The target is the ATP-dependent Clp protease adapter protein ClpS from Actinomycetes.

Target sequence: MSVAIAEPIARTDRLDDQDSTWTTVVWDDPVNLMDYVTMVFMRYFGYPRERATQLMIQVHNQGRATVAEGSKEEMEVAVHAMHGYGLQASVEKGGQE

Starting nanobody, numbered sequentially along the chain: QLQLVESGGGLVQAGGSLRLSCTASGFTSIMGWFRQGPGKEREFVASIIRWDGSEYYADSVKGRFTISRDNAKNTLYLQMNSLKSEDTAVYYCAAAILGYYGEGPEEEDYDYWGKGTRVTVSS

The two are predicted to dock like this:
């Protein structure tokens, strides 16, 4: 079982159409302004400004940030959207190395 | 085309608990609960963001209400504990497919709304 049979509240992962959690990772790039990156996170994902700013700072300071998690299909759509905004992004499989 | 169907409302004694559910017919990025009490404007209660699970609450319900979602079932929940008479309201499920510019949860940021479910808290 990719997720526990136990109470859904005790489980924090998502039971989407995929068997494991996937993530969207956004990478630092020299072209995009910090305010623009923040706006993209707010617009596409719906994060409040504080949370979007935290993620943008992580991208800038650490070279990357995990900005979303969910099914593989959802993360692929999110990466495609990030590319449409001009950001560098990729899908990564969560939970397993 | 996105449809939201609430359930779980009813009559409950003060101090009691009630769990609301809202099932969405499709994908949503943001889901939340609003409520409108008798003679009052509709007000924000809680919201949750699909992408990282962050939860946001109105001050009046913090510590008593818990929002959650089950993405596999496209279902949003509101667990309401320690209910008070002032929690009496019609509770509305709301959703947006895409994100928005927001400093906080605003009604105009949500594109889709359910019909509401009534919660009455008796003393």
């Amino acid at each position: 079982m990719s997720v526990a049979i136990a109470e859904p509240i005790a489980r924090t992962d998502r039971l989407d159409d995929q068997d494991s959690t996937w993530t969207t990772v956004v990478w630092d790039d020299p072209v995009n302004l910090m305010d623009y990156v923040t706006m993209v996170f707010m617009r596409y994902f719906g994060y409040p400004r504080e949370r979007a700013t935290q993620l943008m700072i992580q991208v800038h300071n650490q070279g990357r940030a995990t900005v979303a998690e969910g099914s593989k299909e959802e993360m692929e759509v999110a990466v495609h959207a990030m590319h449409g905004y001009g950001l560098q992004a990729s899908v990564e499989k969560g939970g397993q190395e | 085309q996105l449809q939201l169907v609430e359930s779980g409302g009813g009559l409950v004694q003060a101090g009691g608990s009630l769990r609301l559910s809202c099932t969405a017919s499709g994908f949503t990025s943001i889901m939340g609960w609003f409520r409108q009490g008798p003679g009052k404007e509709r007000e924000f209660v809680a919201s949750i963001i699909r992408w990282d699970g962050s939860e946001y609450y109105a001050d009046s319900v913090k510590g008593r209400f818990t929002i959650s979602r089950d993405n596999a079932k496209n279902t949003l929940y509101l667990q309401m504990n320690s209910l008070k008479s002032e929690d009496t309201a019609v509770y509305y499920c709301a959703a947006a497919i895409l994100g928005y510019y927001g400093e906080g949860p605003e009604e105009e940021d949500y594109d889709y709304w359910g019909k509401g479910t009534r919660v009455t808290v008796s003393s």

All structures and outcomes here are computed rather than measured, so every effect on binding is a prediction.

The first trial makes the edit G99->L in the binder's CDR3 loop, where the glycine forms backbone hydrogen bonds with target R43 and Y44. The variant scores below the starting design, which remains the reference, meaning the best design so far. No reliable binding pose emerges. With the two main chains so close, there is probably little room for a leucine.

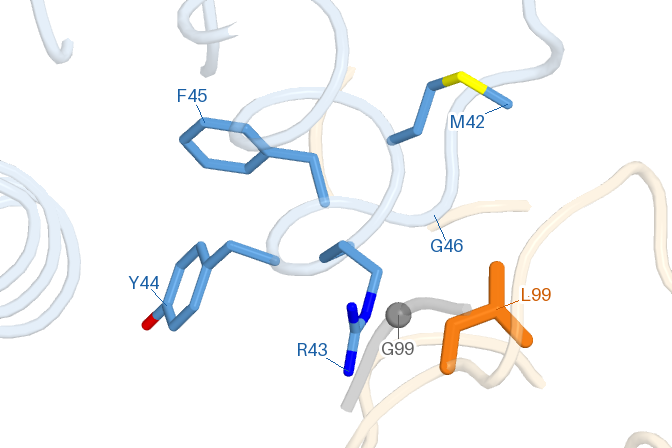
G99->L, with the old residue in gray, the new one in orange, and target residues M42 through G46 in blue. These views use one predicted model apiece and draw its polar contacts as dashes; the description keeps to bonds found in a majority of the models.

Trial 2 puts a polar side chain at the same spot beside target R43 and Y44, with G99->Q. It scores far below the reference, and again the complex cannot be modelled with confidence. Since both a greasy and a polar replacement lose, size or backbone geometry seems to matter more than polarity.

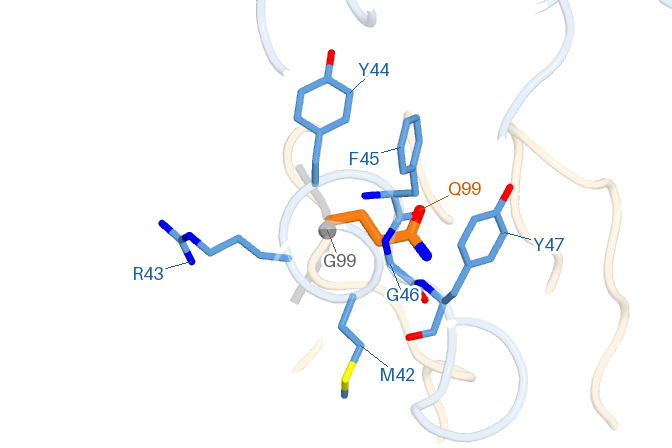
G99->Q laid onto the reference pose, beside target residues M42 through Y47.

Trial 3 combines I49->V, D52->G and E103->A. Binder I49 and D52 both rest against target Y47, D52 forms a salt bridge with target R51, and E103 forms another with target R49. Together the edits score far below the reference, leaving no dependable pose. Removing two charge pairs while thinning the packing is a plausible cause, though no single edit can be blamed.

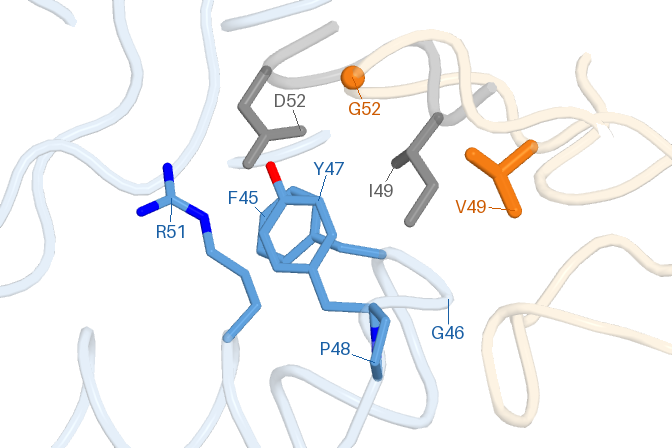
I49->V and D52->G near target Y47, P48 and R51.

In trial 4, W51->F changes a CDR2 residue that lies against target F45, A68 and M75 and makes a backbone hydrogen bond with the target strand at E69. This scores above the reference and is carried forward. The pose shifts, yet phenylalanine keeps the same partners. The smaller ring may settle more comfortably on this hydrophobic patch, although the contacts alone do not explain the gain.

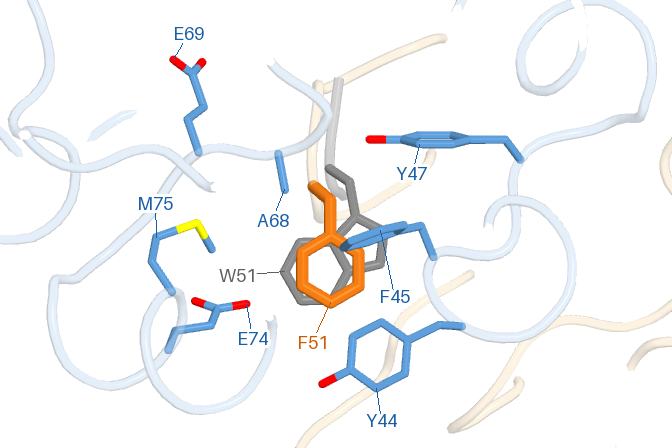
W51->F among target F45, A68, E69 and M75.

Trial 5 is D52->L alone, replacing the aspartate that contacts target Y47 and pairs with target R51. The result scores far below the reference, with no trustworthy placement of the binder. Leucine could in principle cover a tyrosine ring but cannot pair with arginine, which suggests that the carboxylate is what counts.

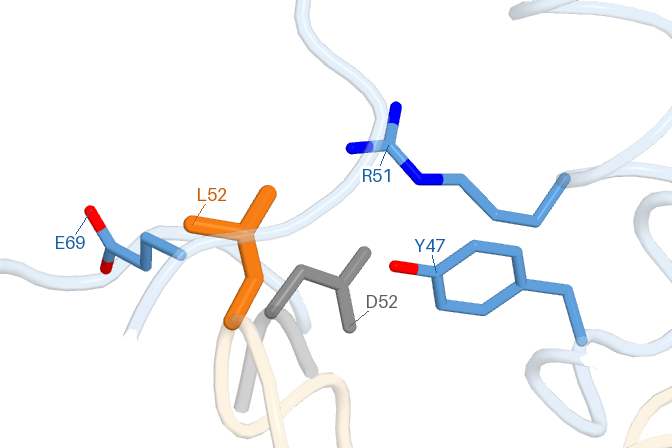
D52->L laid onto the reference pose, with target Y47, R51 and E69.

Trial 6 brings together S29->I, E55->A and Y101->D. Binder S29 grazes target Y44 and F45, E55 grazes target A6 and R11, and Y101 leans on the target helix at M39 and R43. The combination scores above the reference, so all three edits stay. In a shifted pose, D101 forms a salt bridge with target R43, and binder Y100 gains a backbone hydrogen bond to that arginine. I29 makes only light contact and A55 has no steady partner. The new charge pair is an appealing explanation, but its contribution is not isolated.

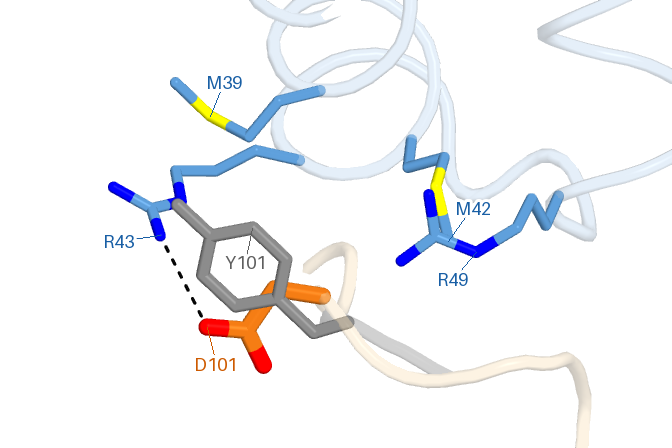
Y101->D beside target M39, M42, R43 and R49.

Trial 7 pairs F51->Y with Y100->G. Binder F51 sits on target F45, A68 and M75, while Y100 covers target M42 and the G46 to P48 loop, hydrogen bonding to the backbone there. The pair scores below the reference. As the pose moves, Y51 trades target M75 for E74, and G100 only skims the surface. The salt bridges from binder D101 and E103 also disappear. Losing the ring at 100 may loosen CDR3, though this trial alone cannot separate the edits.

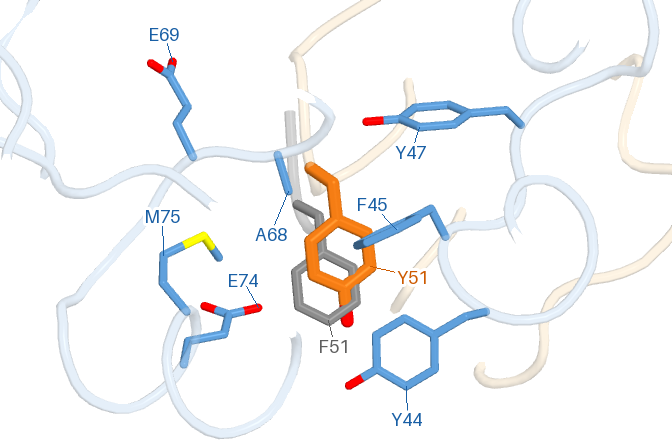
F51->Y with target F45, A68, E69, E74 and M75.

Trial 8 makes I29->T in CDR1, where the isoleucine lightly brushes target Y44, F45 and G46. Threonine scores below the reference. It still brushes F45 and G46, but binder Y100 loses its packing against target M42 and its backbone bonds to M42 and R43. Position 29 may therefore act indirectly, by influencing how CDR3 sits.

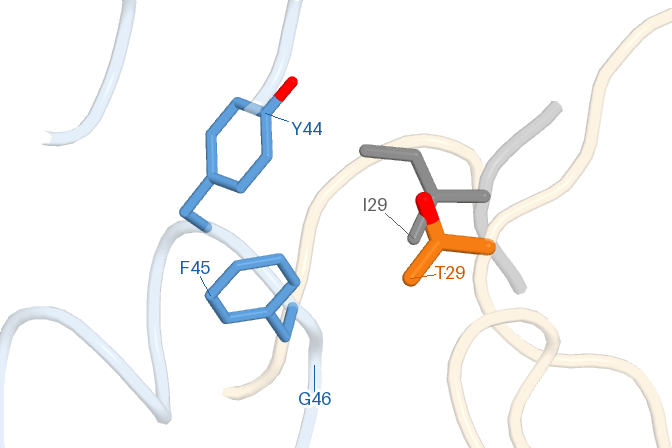
I29->T next to target Y44, F45 and G46.

Trial 9 applies I29->Y, G99->V and D101->W. In the reference, I29 and G99 make glancing contacts around the end of the target helix, and D101 pairs with target R43. This variant scores far below the reference and has no convincing pose. Crowding from three larger side chains and the loss of the acid could both contribute.

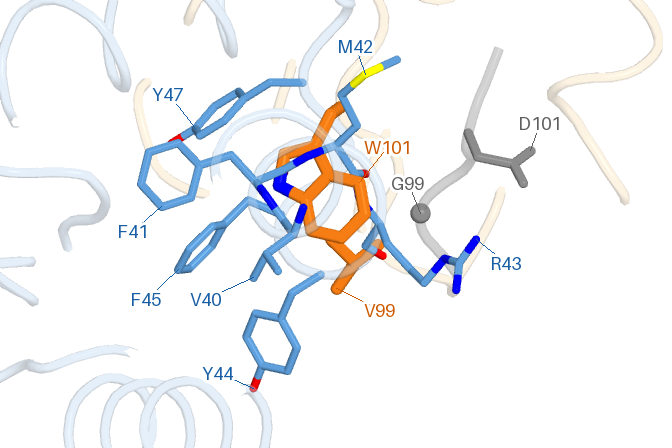
G99->V and D101->W laid onto the reference pose, with target V40 through F45 and Y47.

Trial 10 takes F51->Y by itself, on the patch formed by target F45, A68 and M75. It scores above the reference and takes its place. Tyrosine keeps F45, A68 and the backbone bond to target E69, and contacts E74 instead of M75, while binder Y100 loses its backbone bond to target R43. A hydroxyl-bearing ring plausibly suits a hydrophobic patch with a polar rim. Trial 7 differs from this design only by Y100->G, so the glycine accounts for that earlier drop.

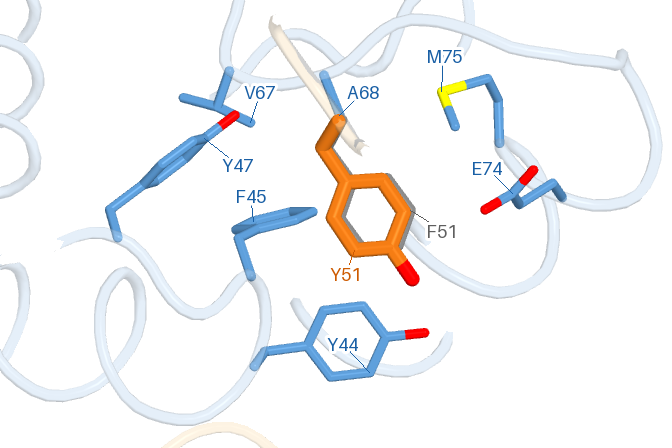
F51->Y surrounded by target F45, V67, A68, E74 and M75.

Trial 11 introduces G99->L and Y100->L. Here G99 has a backbone bond to target R43, and Y100 lies across target M42, G46 and P48, hydrogen bonding to the G46 backbone. The double leucine scores far below the reference. The binder shifts, both leucines make only faint contact, binder I30 leaves target G46, and the D101 salt bridge breaks. This fits a need for glycine at 99 and tyrosine's reach at 100.

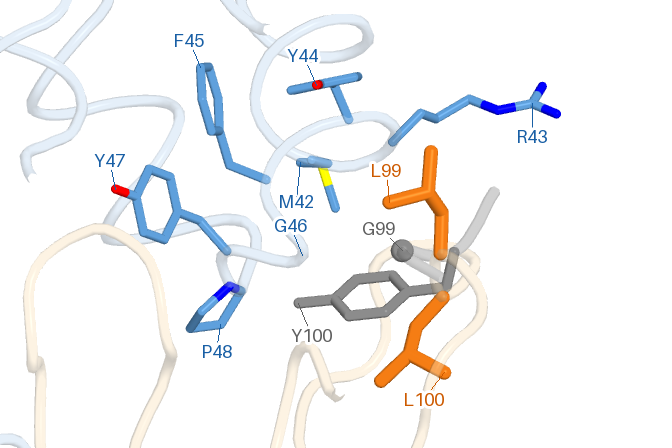
G99->L and Y100->L along target residues M42 through P48.

In trial 12 the edits are I30->N and Y51->W. Binder I30 rests on target G46, and Y51 on target F45, A68 and E74. The design scores below the reference. In the altered pose, N30 hydrogen bonds to the G46 backbone, while W51 adds a bond to the F45 backbone and reaches target M75. These extra contacts do not explain the decline. Tryptophan trails phenylalanine in trial 4, but losing the isoleucine may matter too.

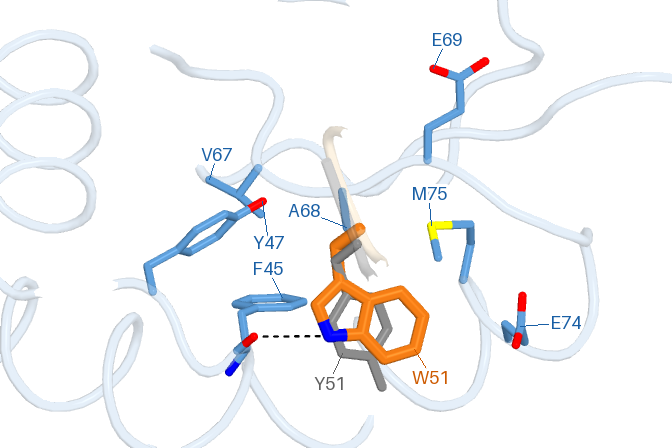
Y51->W among target F45, A68, E69, E74 and M75.

Trial 13 is the single edit Y100->A, at the tyrosine spanning target M42, G46 and P48. Alanine scores far below the reference. The pose shifts, and the methyl group scarcely reaches target M42 and R43. As with glycine and leucine, the likely cost is losing a side chain that can both cover the loop and hydrogen bond to its backbone.

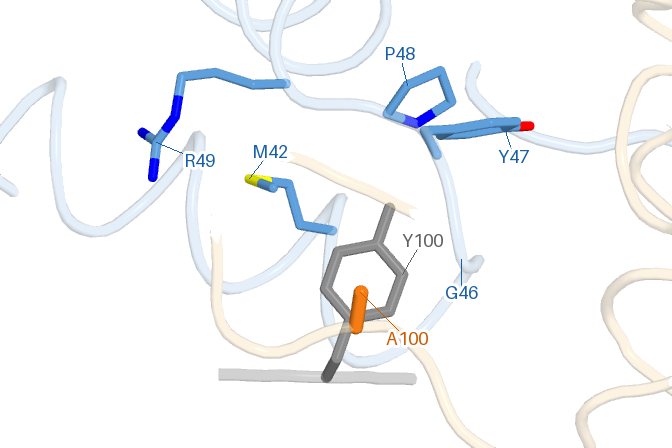
Y100->A facing target M42 and G46 through R49.

Trial 14 makes P105->I, at a CDR3 proline in marginal contact with target M1 and P48. It scores far below the reference. Isoleucine finds no steady partner and the binder moves, losing the I30 contact with target G46 and the hydrogen bonds from G99 and Y100. Proline's rigid backbone probably helps hold CDR3 in shape, so a residue with little direct contact can still matter greatly.

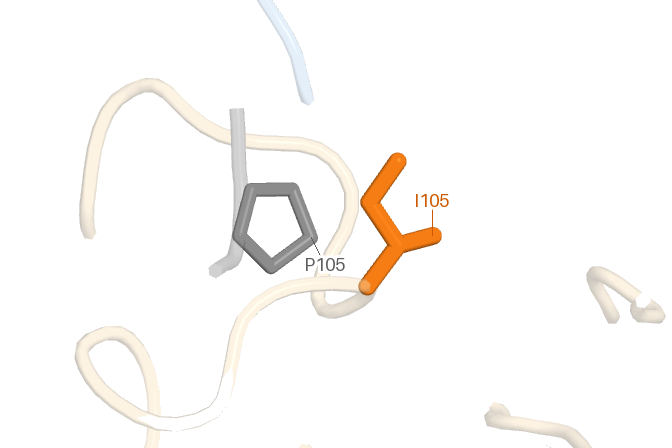
P105->I with the earlier binder laid onto the new pose and no target residue near enough to draw.

Trial 15 combines L98->E and E103->N. Binder L98 has no stable contact with the target, whereas E103 forms a salt bridge with target R49. The variant scores above the reference, and both edits are kept. E98 likewise has no stable partner, and N103 merely brushes target M42 and R49. The contacts do not account for the improvement, but they show that this salt bridge is dispensable in this setting.

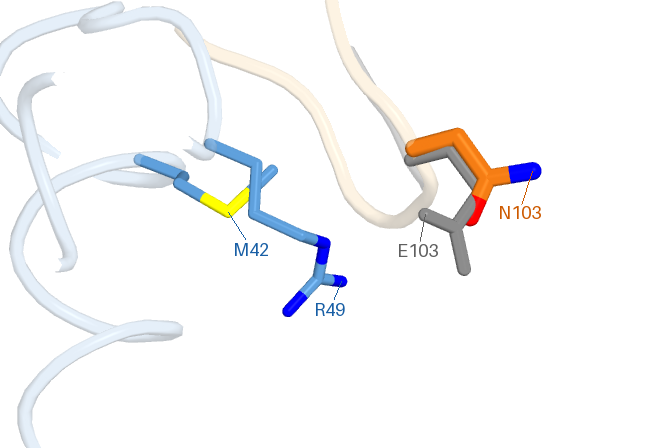
E103->N near target M42 and R49.

Trial 16 makes I29->W and N103->Y. Binder I29 lightly touches target Y44 through G46, and N103 does the same at target M42 and R49. This pair scores far below the reference, and no credible pose is found. One or both sites may lack room for a large ring, in keeping with trial 9, which also places an aromatic at 29.

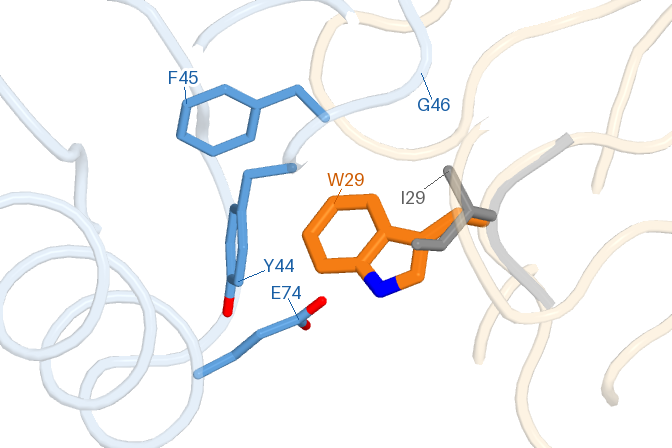
I29->W laid onto the reference pose, beside target Y44, F45, G46 and E74.

The best design overall comes from trial 15 and scores far above the start, with a confidently predicted interface. It carries S29->I, W51->Y, E55->A, L98->E, Y101->D and E103->N.

Final sequence: QLQLVESGGGLVQAGGSLRLSCTASGFTIIMGWFRQGPGKEREFVASIIRYDGSAYYADSVKGRFTISRDNAKNTLYLQMNSLKSEDTAVYYCAAAIEGYDGNGPEEEDYDYWGKGTRVTVSS

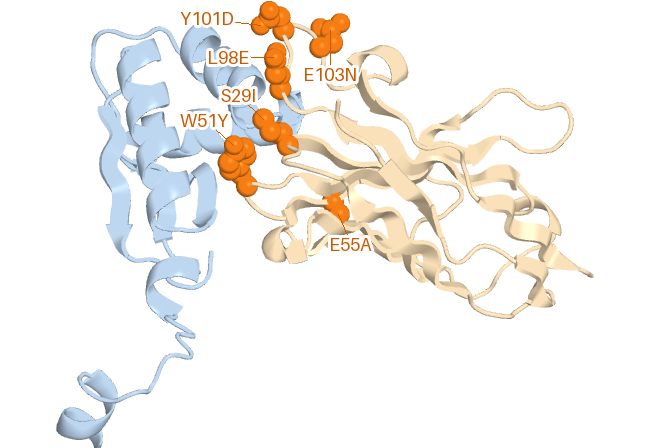
The whole final complex, with the target in pale blue, the binder in pale orange, and side chains that differ from the start as orange spheres.

The predictions favor a binder that grips the target's G46 to P48 loop and the helices on either side. In CDR3, that means glycine at 99 for a close backbone approach to target R43, tyrosine at 100 to cover target M42 and bond to the loop backbone, and proline at 105, probably for shape. At binder position 51, against target F45, A68, E74 and M75, tyrosine is preferred to phenylalanine, and phenylalanine to tryptophan. Binder I30, I49 and Y56 complete the packing around the loop, and isoleucine does better than threonine at 29.

Around this core, the favored design pairs binder D52 with target R51, binder D101 with target R43, and binder R50 with target E74, while position 103 need not be acidic. The predictions argue against adding a bulky side chain at 99, trimming the ring at 100, removing the acid at 52 or swapping the proline at 105 for isoleucine. Large aromatics at 29 and 103 also look unpromising, though that evidence comes only from combined edits.